# Fitting a nanobody to a phage glutaredoxin domain

This site poses a mixed chemical problem: lysines, whose charges are costly to bury without partners, lie among methionine and aromatic side chains that suit nonpolar packing. The target is a glutaredoxin domain-containing protein from unclassified Caudoviricetes. All structures and outcomes here are computed, and none comes from an experiment.

Target: MKALIYSKQLCNYCVKAKALLEERGVSFELVDCTFSTELTKEMMNRSGQKTFPQIFLDGVHIGGCDDLVALDQSGGLIAG

Starting nanobody: QVQLQESGGGLVQAGGSLRLSCAVSGSTFSEYDMDWYRQAPGKQRELVASLESSGSIFYADSVKGRFTITRDNAKNTVYLQMNSLKPEDTAVYYCHADTGSYSGSPGEPQYWGQGTQVTVSS

Numbering runs sequentially along each chain, not by an antibody scheme. Substitutions are always in the binder, and each step is compared with the running best, initially the starting nanobody.

## Step 1: D33E + D35I

In CDR1, D33 grazes target K50, while D35 packs against that lysine and forms a salt bridge with it. Predicted affinity falls sharply. No reliable pose emerges, but isoleucine cannot pair with a charge, so a lost salt bridge is a plausible cause.

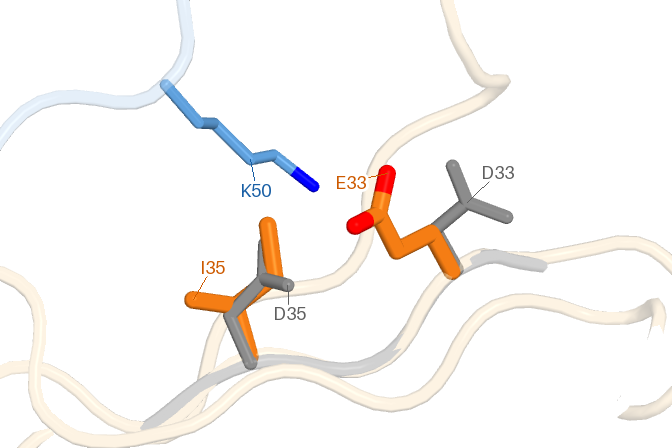
D33E + D35I near target K50, overlaid on the earlier pose, with old side chains gray, new ones orange and target residues blue. Here and below, any dashes link polar atoms that lie close in one sampled model; the description keeps to bonds found in a majority of the models.

## Step 2: F58A + Y102D

F58 in CDR2 rests on the target helix at K41, M44 and N45, and Y102 in CDR3 lies against target F52. The result is a large predicted loss, without a dependable pose. Removing both rings probably costs too much packing.

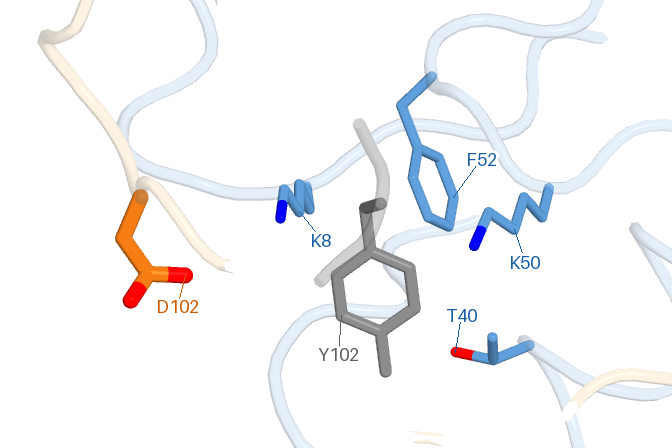
Y102D overlaid on the earlier pose, with target K8, T40, K50 and F52.

## Step 3: D35T + F58I + Y102H

These positions contact target K50, the helix and F52, respectively. By the model, the variant is far less likely to bind. Its placement is uncertain, and the missing charge or either reshaped side chain could be responsible.

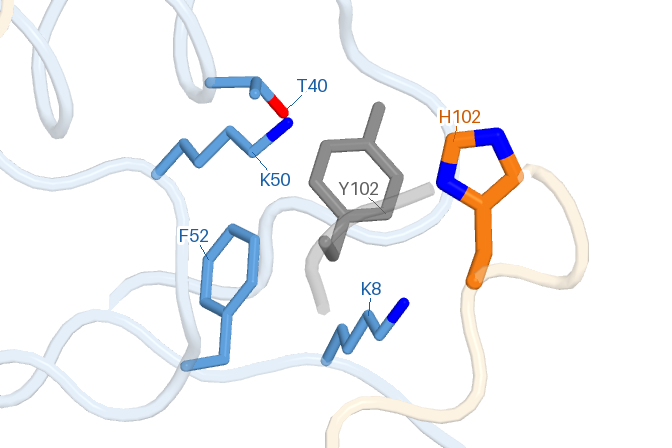
Y102H overlaid on the earlier pose, beside target K8, T40, K50 and F52.

## Step 4: D35S + F58Y + Y102D

The same salt bridge and two packing rings are changed. The combination is predicted to be strongly deleterious, again with no trustworthy pose. Position 58 stays aromatic, but serine lacks the charge and aspartate the ring they replace.

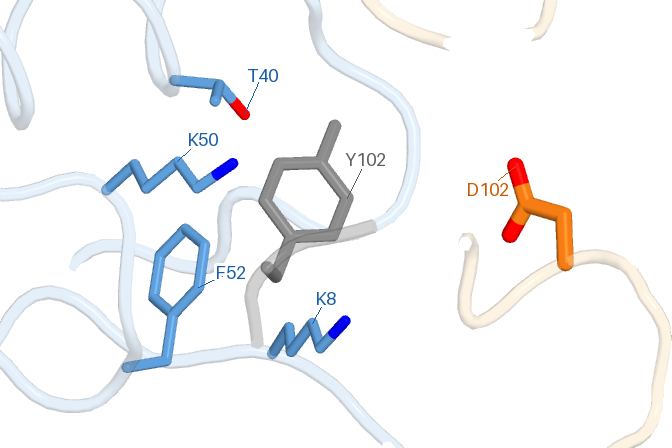
Y102D on the earlier pose, with target K8, T40, K50 and F52 drawn.

## Step 5: F58Y + S101R

F58 covers the target helix, whereas S101 in CDR3 has no lasting contact. Predicted affinity falls, and the pose is unresolved. The added hydroxyl may fit poorly, or arginine may be unwelcome near the target's lysines.

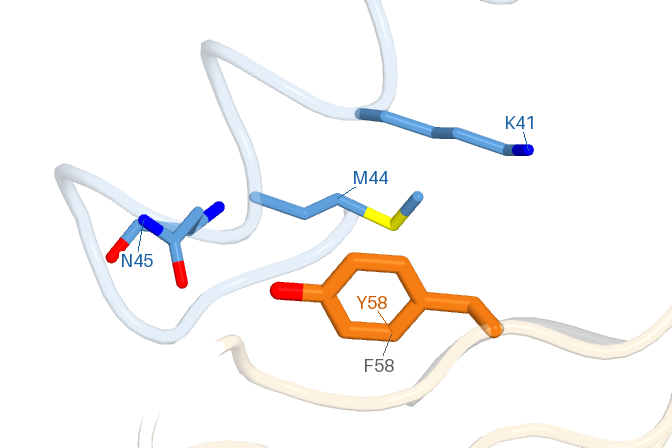
F58Y beside target K41, M44 and N45.

## Step 6: F58Y + D98Y + S103L

Alongside F58's helix packing, D98 in CDR3 supplies a second salt bridge to target K50; S103 has no stable contact. A large predicted loss follows. Without a credible pose, losing D98's charge is only a suspected cause.

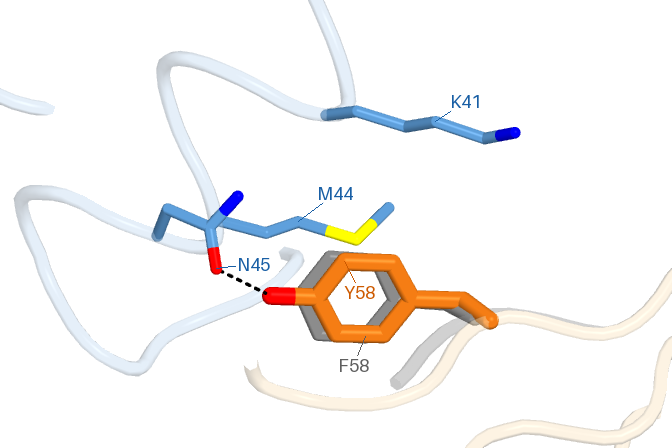
F58Y at the target helix residues K41, M44 and N45.

## Step 7: Y59L + P106L

Y59 in CDR2 brushes target N45, and P106 in CDR3 packs against target Y13. The pair is predicted to be neutral. Both leucines reproduce the old contacts, suggesting some tolerance here. The starting design remains the running best.

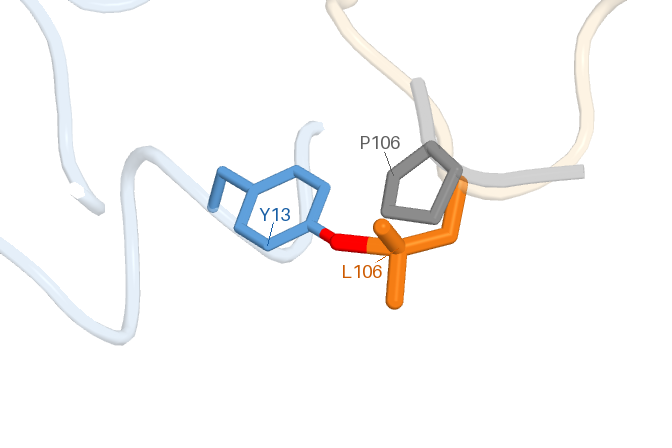
P106L next to target Y13.

## Step 8: F29V + Q110H

Neither F29 in CDR1 nor Q110 in CDR3 touches the target consistently. The model gives a predicted gain, and both substitutions carry forward. The new residues make no steady contact either, so contacts do not explain the result.

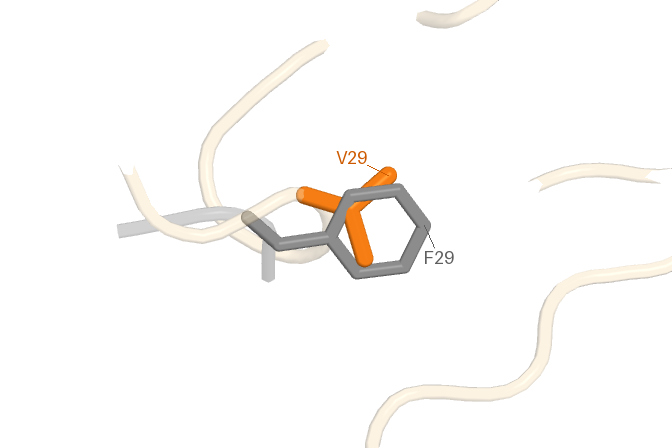
F29V, with no target residue near enough to draw.

## Step 9: E31L + S103N + S105Y

E31 in CDR1 has no steady partner. In CDR3, S103 now skims target T51 and F52, and S105 packs on target Y13. Predicted affinity rises, making this the running best.

N103 packs against target T51 and F52 and hydrogen-bonds to the F52 backbone. Y105 lies against target N12 and Y13 and bonds to the N12 backbone, while binder P106 loses its packing. L31 makes no stable contact. The larger polar side chains probably help by combining packing with backbone recognition, though neither is tested alone.

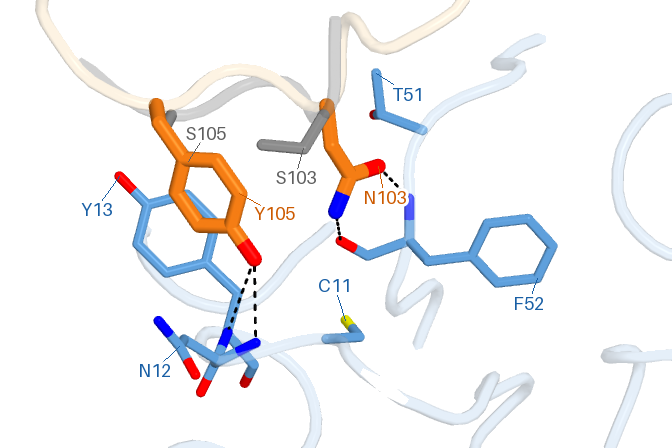
S103N + S105Y among target C11, N12, Y13, T51 and F52.

## Step 10: D33N + H96N

D33 and CDR3's H96 each touch target K50 only lightly. Predicted affinity drops steeply. N33 keeps its marginal contact and N96 has none. Binder Y102 shifts from target T51 to K50 and F52, and binder N103 loses its backbone bond. These peripheral residues may support the loop's shape or the charge balance around the lysine.

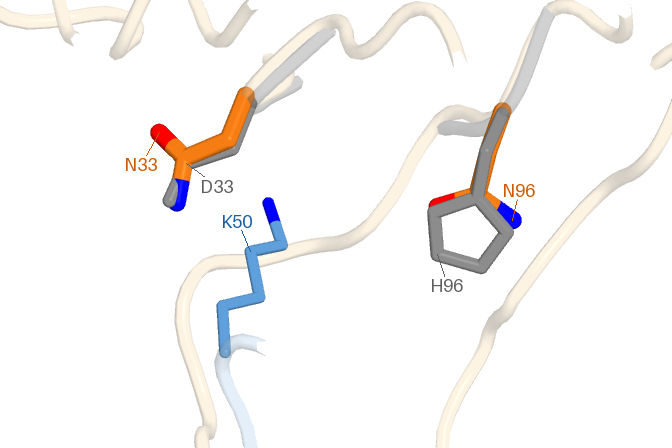
D33N + H96N around target K50.

## Step 11: G100S + N103S + Y105A

G100 in CDR3 has no regular contact, while N103 and Y105 bond to the target backbone at F52 and N12. This variant is much less likely to bind, by the model. S103 merely grazes target K8, and A105 target Y13. The shorter side chains lose both bonds and their packing, a likely explanation.

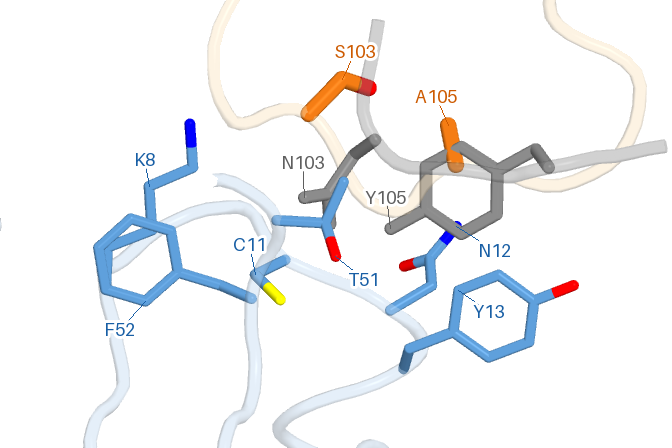
N103S + Y105A with target K8, C11, N12, Y13, T51 and F52.

## Step 12: S54R + G100S + N103S

S54 in CDR2 and G100 lack steady contacts; N103 holds target T51 and F52. The predicted loss is large. S103 only brushes those residues, and the unchanged binder Y105 loses its backbone bond and its packing on target Y13. R54 and S100 find no partner. The loop seems to shift, perhaps partly because it needs glycine's flexibility at 100.

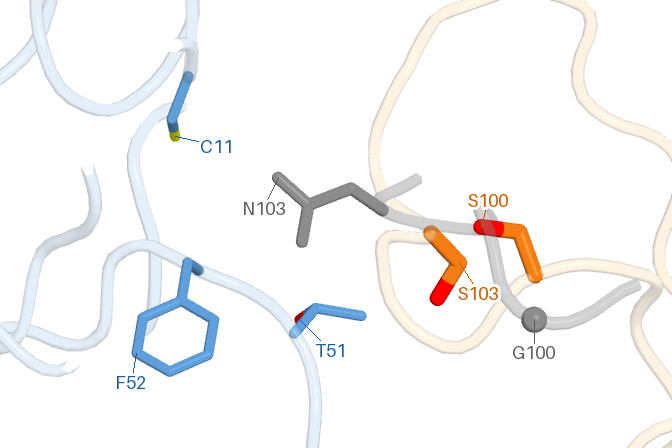
N103S + G100S near target C11, T51 and F52.

## Step 13: D35S + Y102V

D35 pairs with target K50, and Y102 now packs on target T51. Together the substitutions are predicted to be highly deleterious. S35 offers the lysine only a hydrogen bond, V102 meets target K8, and binder N103 loses its hold. Weaker charge pairing and a displaced loop may both contribute.

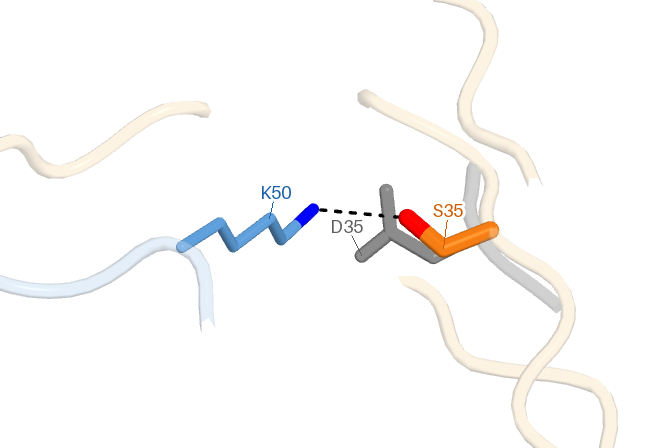
D35S facing target K50.

## Step 14: N103D + G104D

N103 bonds to the backbone of target F52, and neighboring G104 skims target Y13 and T51. Predicted affinity falls a long way. D103 gains a salt bridge to target K8 but gives up N103's contacts, D104 touches only lightly, and binder Y105 loses its backbone bond. Aspartate lacks asparagine's side-chain donor, and the new ion pair apparently cannot compensate.

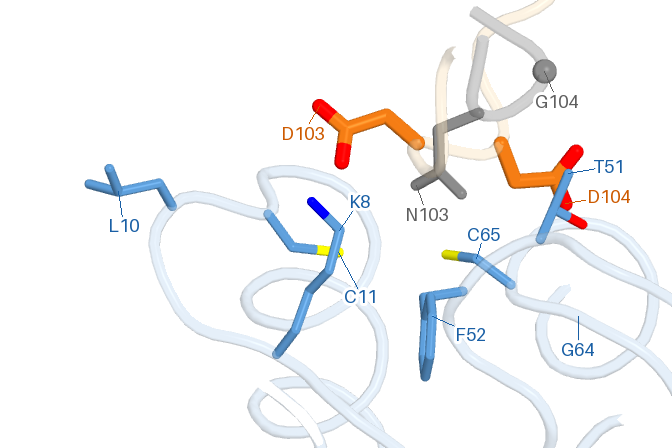
N103D + G104D amid target K8, L10, C11, T51, F52, G64 and C65.

## Step 15: N103S + G104E + Y105F

N103 and Y105 provide the bonds to target F52 and N12, with G104 making glancing contact between them. Predicted affinity is essentially unchanged, and the running best stays.

S103 bonds to target F52 backbone to backbone, E104 forms a salt bridge with target K8, and F105 just reaches target L10. Binder Y102 and P106 gain packing on target K50 and Y13. This alternative arrangement seems to offset the losses, so asparagine at 103 is not indispensable.

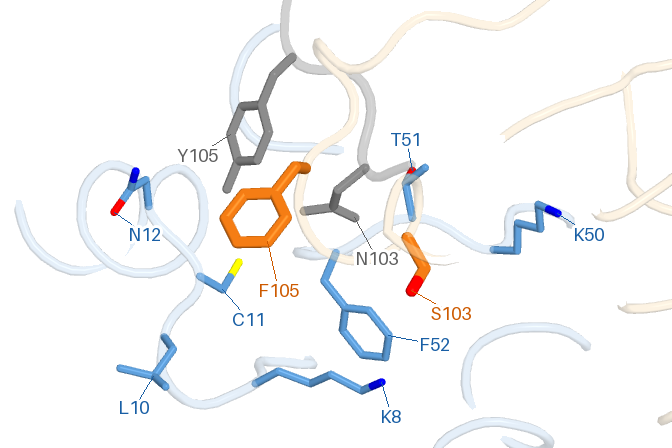
N103S + Y105F with target K8, L10, C11, N12, K50, T51 and F52.

## Step 16: S50Q + S56D + S101G

Binder S50 in CDR2 grazes target K50; S56, also in CDR2, and S101 have no steady partners. The trio is predicted to be beneficial and joins the running best.

D56 forms a salt bridge with target K41, which also gains a hydrogen bond from binder I57's backbone. Framework L47 adds packing on target G48. Q50 brushes target M44 and K50, and G101 has no lasting contact. Engaging another lysine is the likeliest benefit, though it is not isolated.

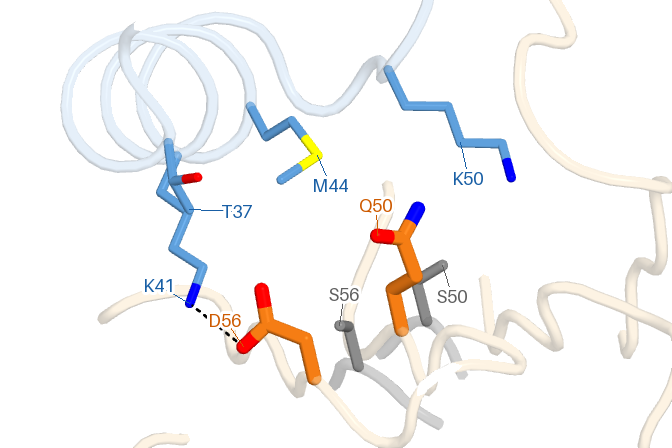
S50Q + S56D near target T37, K41, M44 and K50.

## Step 17: D35N + D56N + Y102W

D35 and D56 pair with target K50 and K41, while Y102 rests on target T51. The outcome is a heavy predicted loss, with no convincing pose. The amides keep the acids' shape without their charge, which points to electrostatics, although tryptophan's bulk could also interfere.

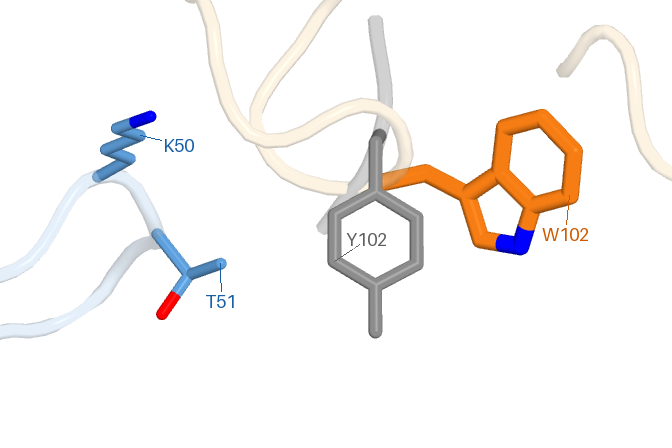
Y102W beside target K50 and T51.

## Step 18: D35E + D98N + Y105M

D35 and D98 both pair with target K50, and Y105 bonds to target N12 and packs on Y13. Predicted affinity falls markedly.

E35 keeps its salt bridge and binder D33 gains one, but N98 offers only a hydrogen bond. M105 packs without bonding to the backbone, and binder I57 loses its bond to target K41. Precise geometry therefore seems to matter as well as charge.

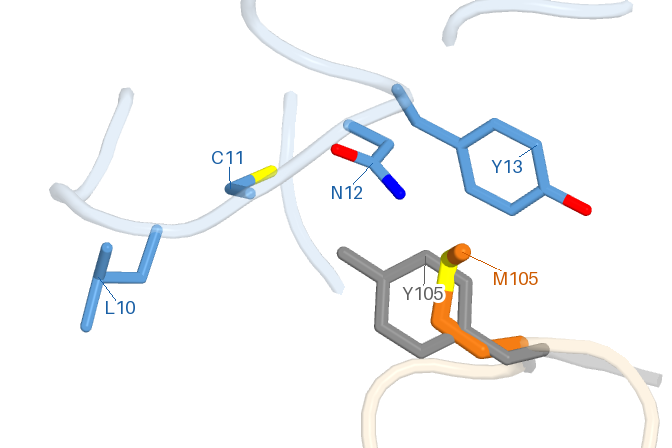
Y105M against target L10, C11, N12 and Y13.

## What this target wants

The best design comes from step 16 and carries F29V + E31L + S50Q + S56D + S101G + S103N + S105Y + Q110H. It has a confidently modelled interface and a large predicted gain over the start.

Final nanobody: QVQLQESGGGLVQAGGSLRLSCAVSGSTVSLYDMDWYRQAPGKQRELVAQLESSGDIFYADSVKGRFTITRDNAKNTVYLQMNSLKPEDTAVYYCHADTGGYNGYPGEPHYWGQGTQVTVSS

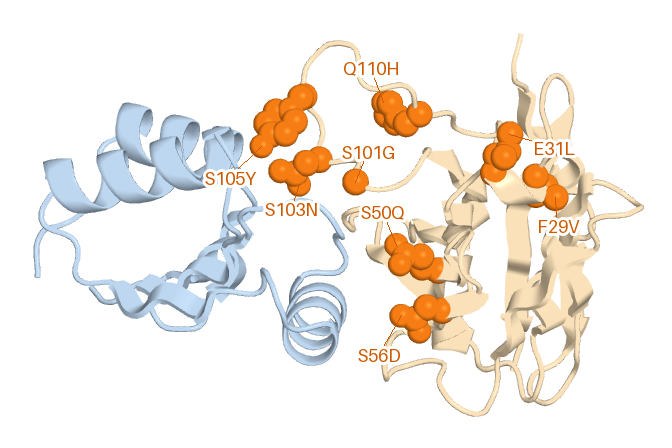
The final complex, with the target pale blue, the binder pale orange and side chains changed from the start as orange spheres.

The predictions favor aspartates at binder positions 35 and 98 for target K50, and at 56 for target K41. They favor phenylalanine at 58 against the target helix, with binder R45, L47 and D61 retaining their hydrogen bonds to target Q49, G48 and N45.

In CDR3, they favor tyrosine at 102 for packing, and side chains that both pack and donate hydrogen bonds at 103 and 105. Asparagine and tyrosine fill those roles against target F52 and N12, although S103 with E104 and F105 fares about as well.

Since every step combines substitutions, individual preferences remain inferences. The predictions argue against neutralizing the acids near target K50, replacing F58 or Y102, or giving up CDR3's backbone hydrogen bonds merely to add a salt bridge.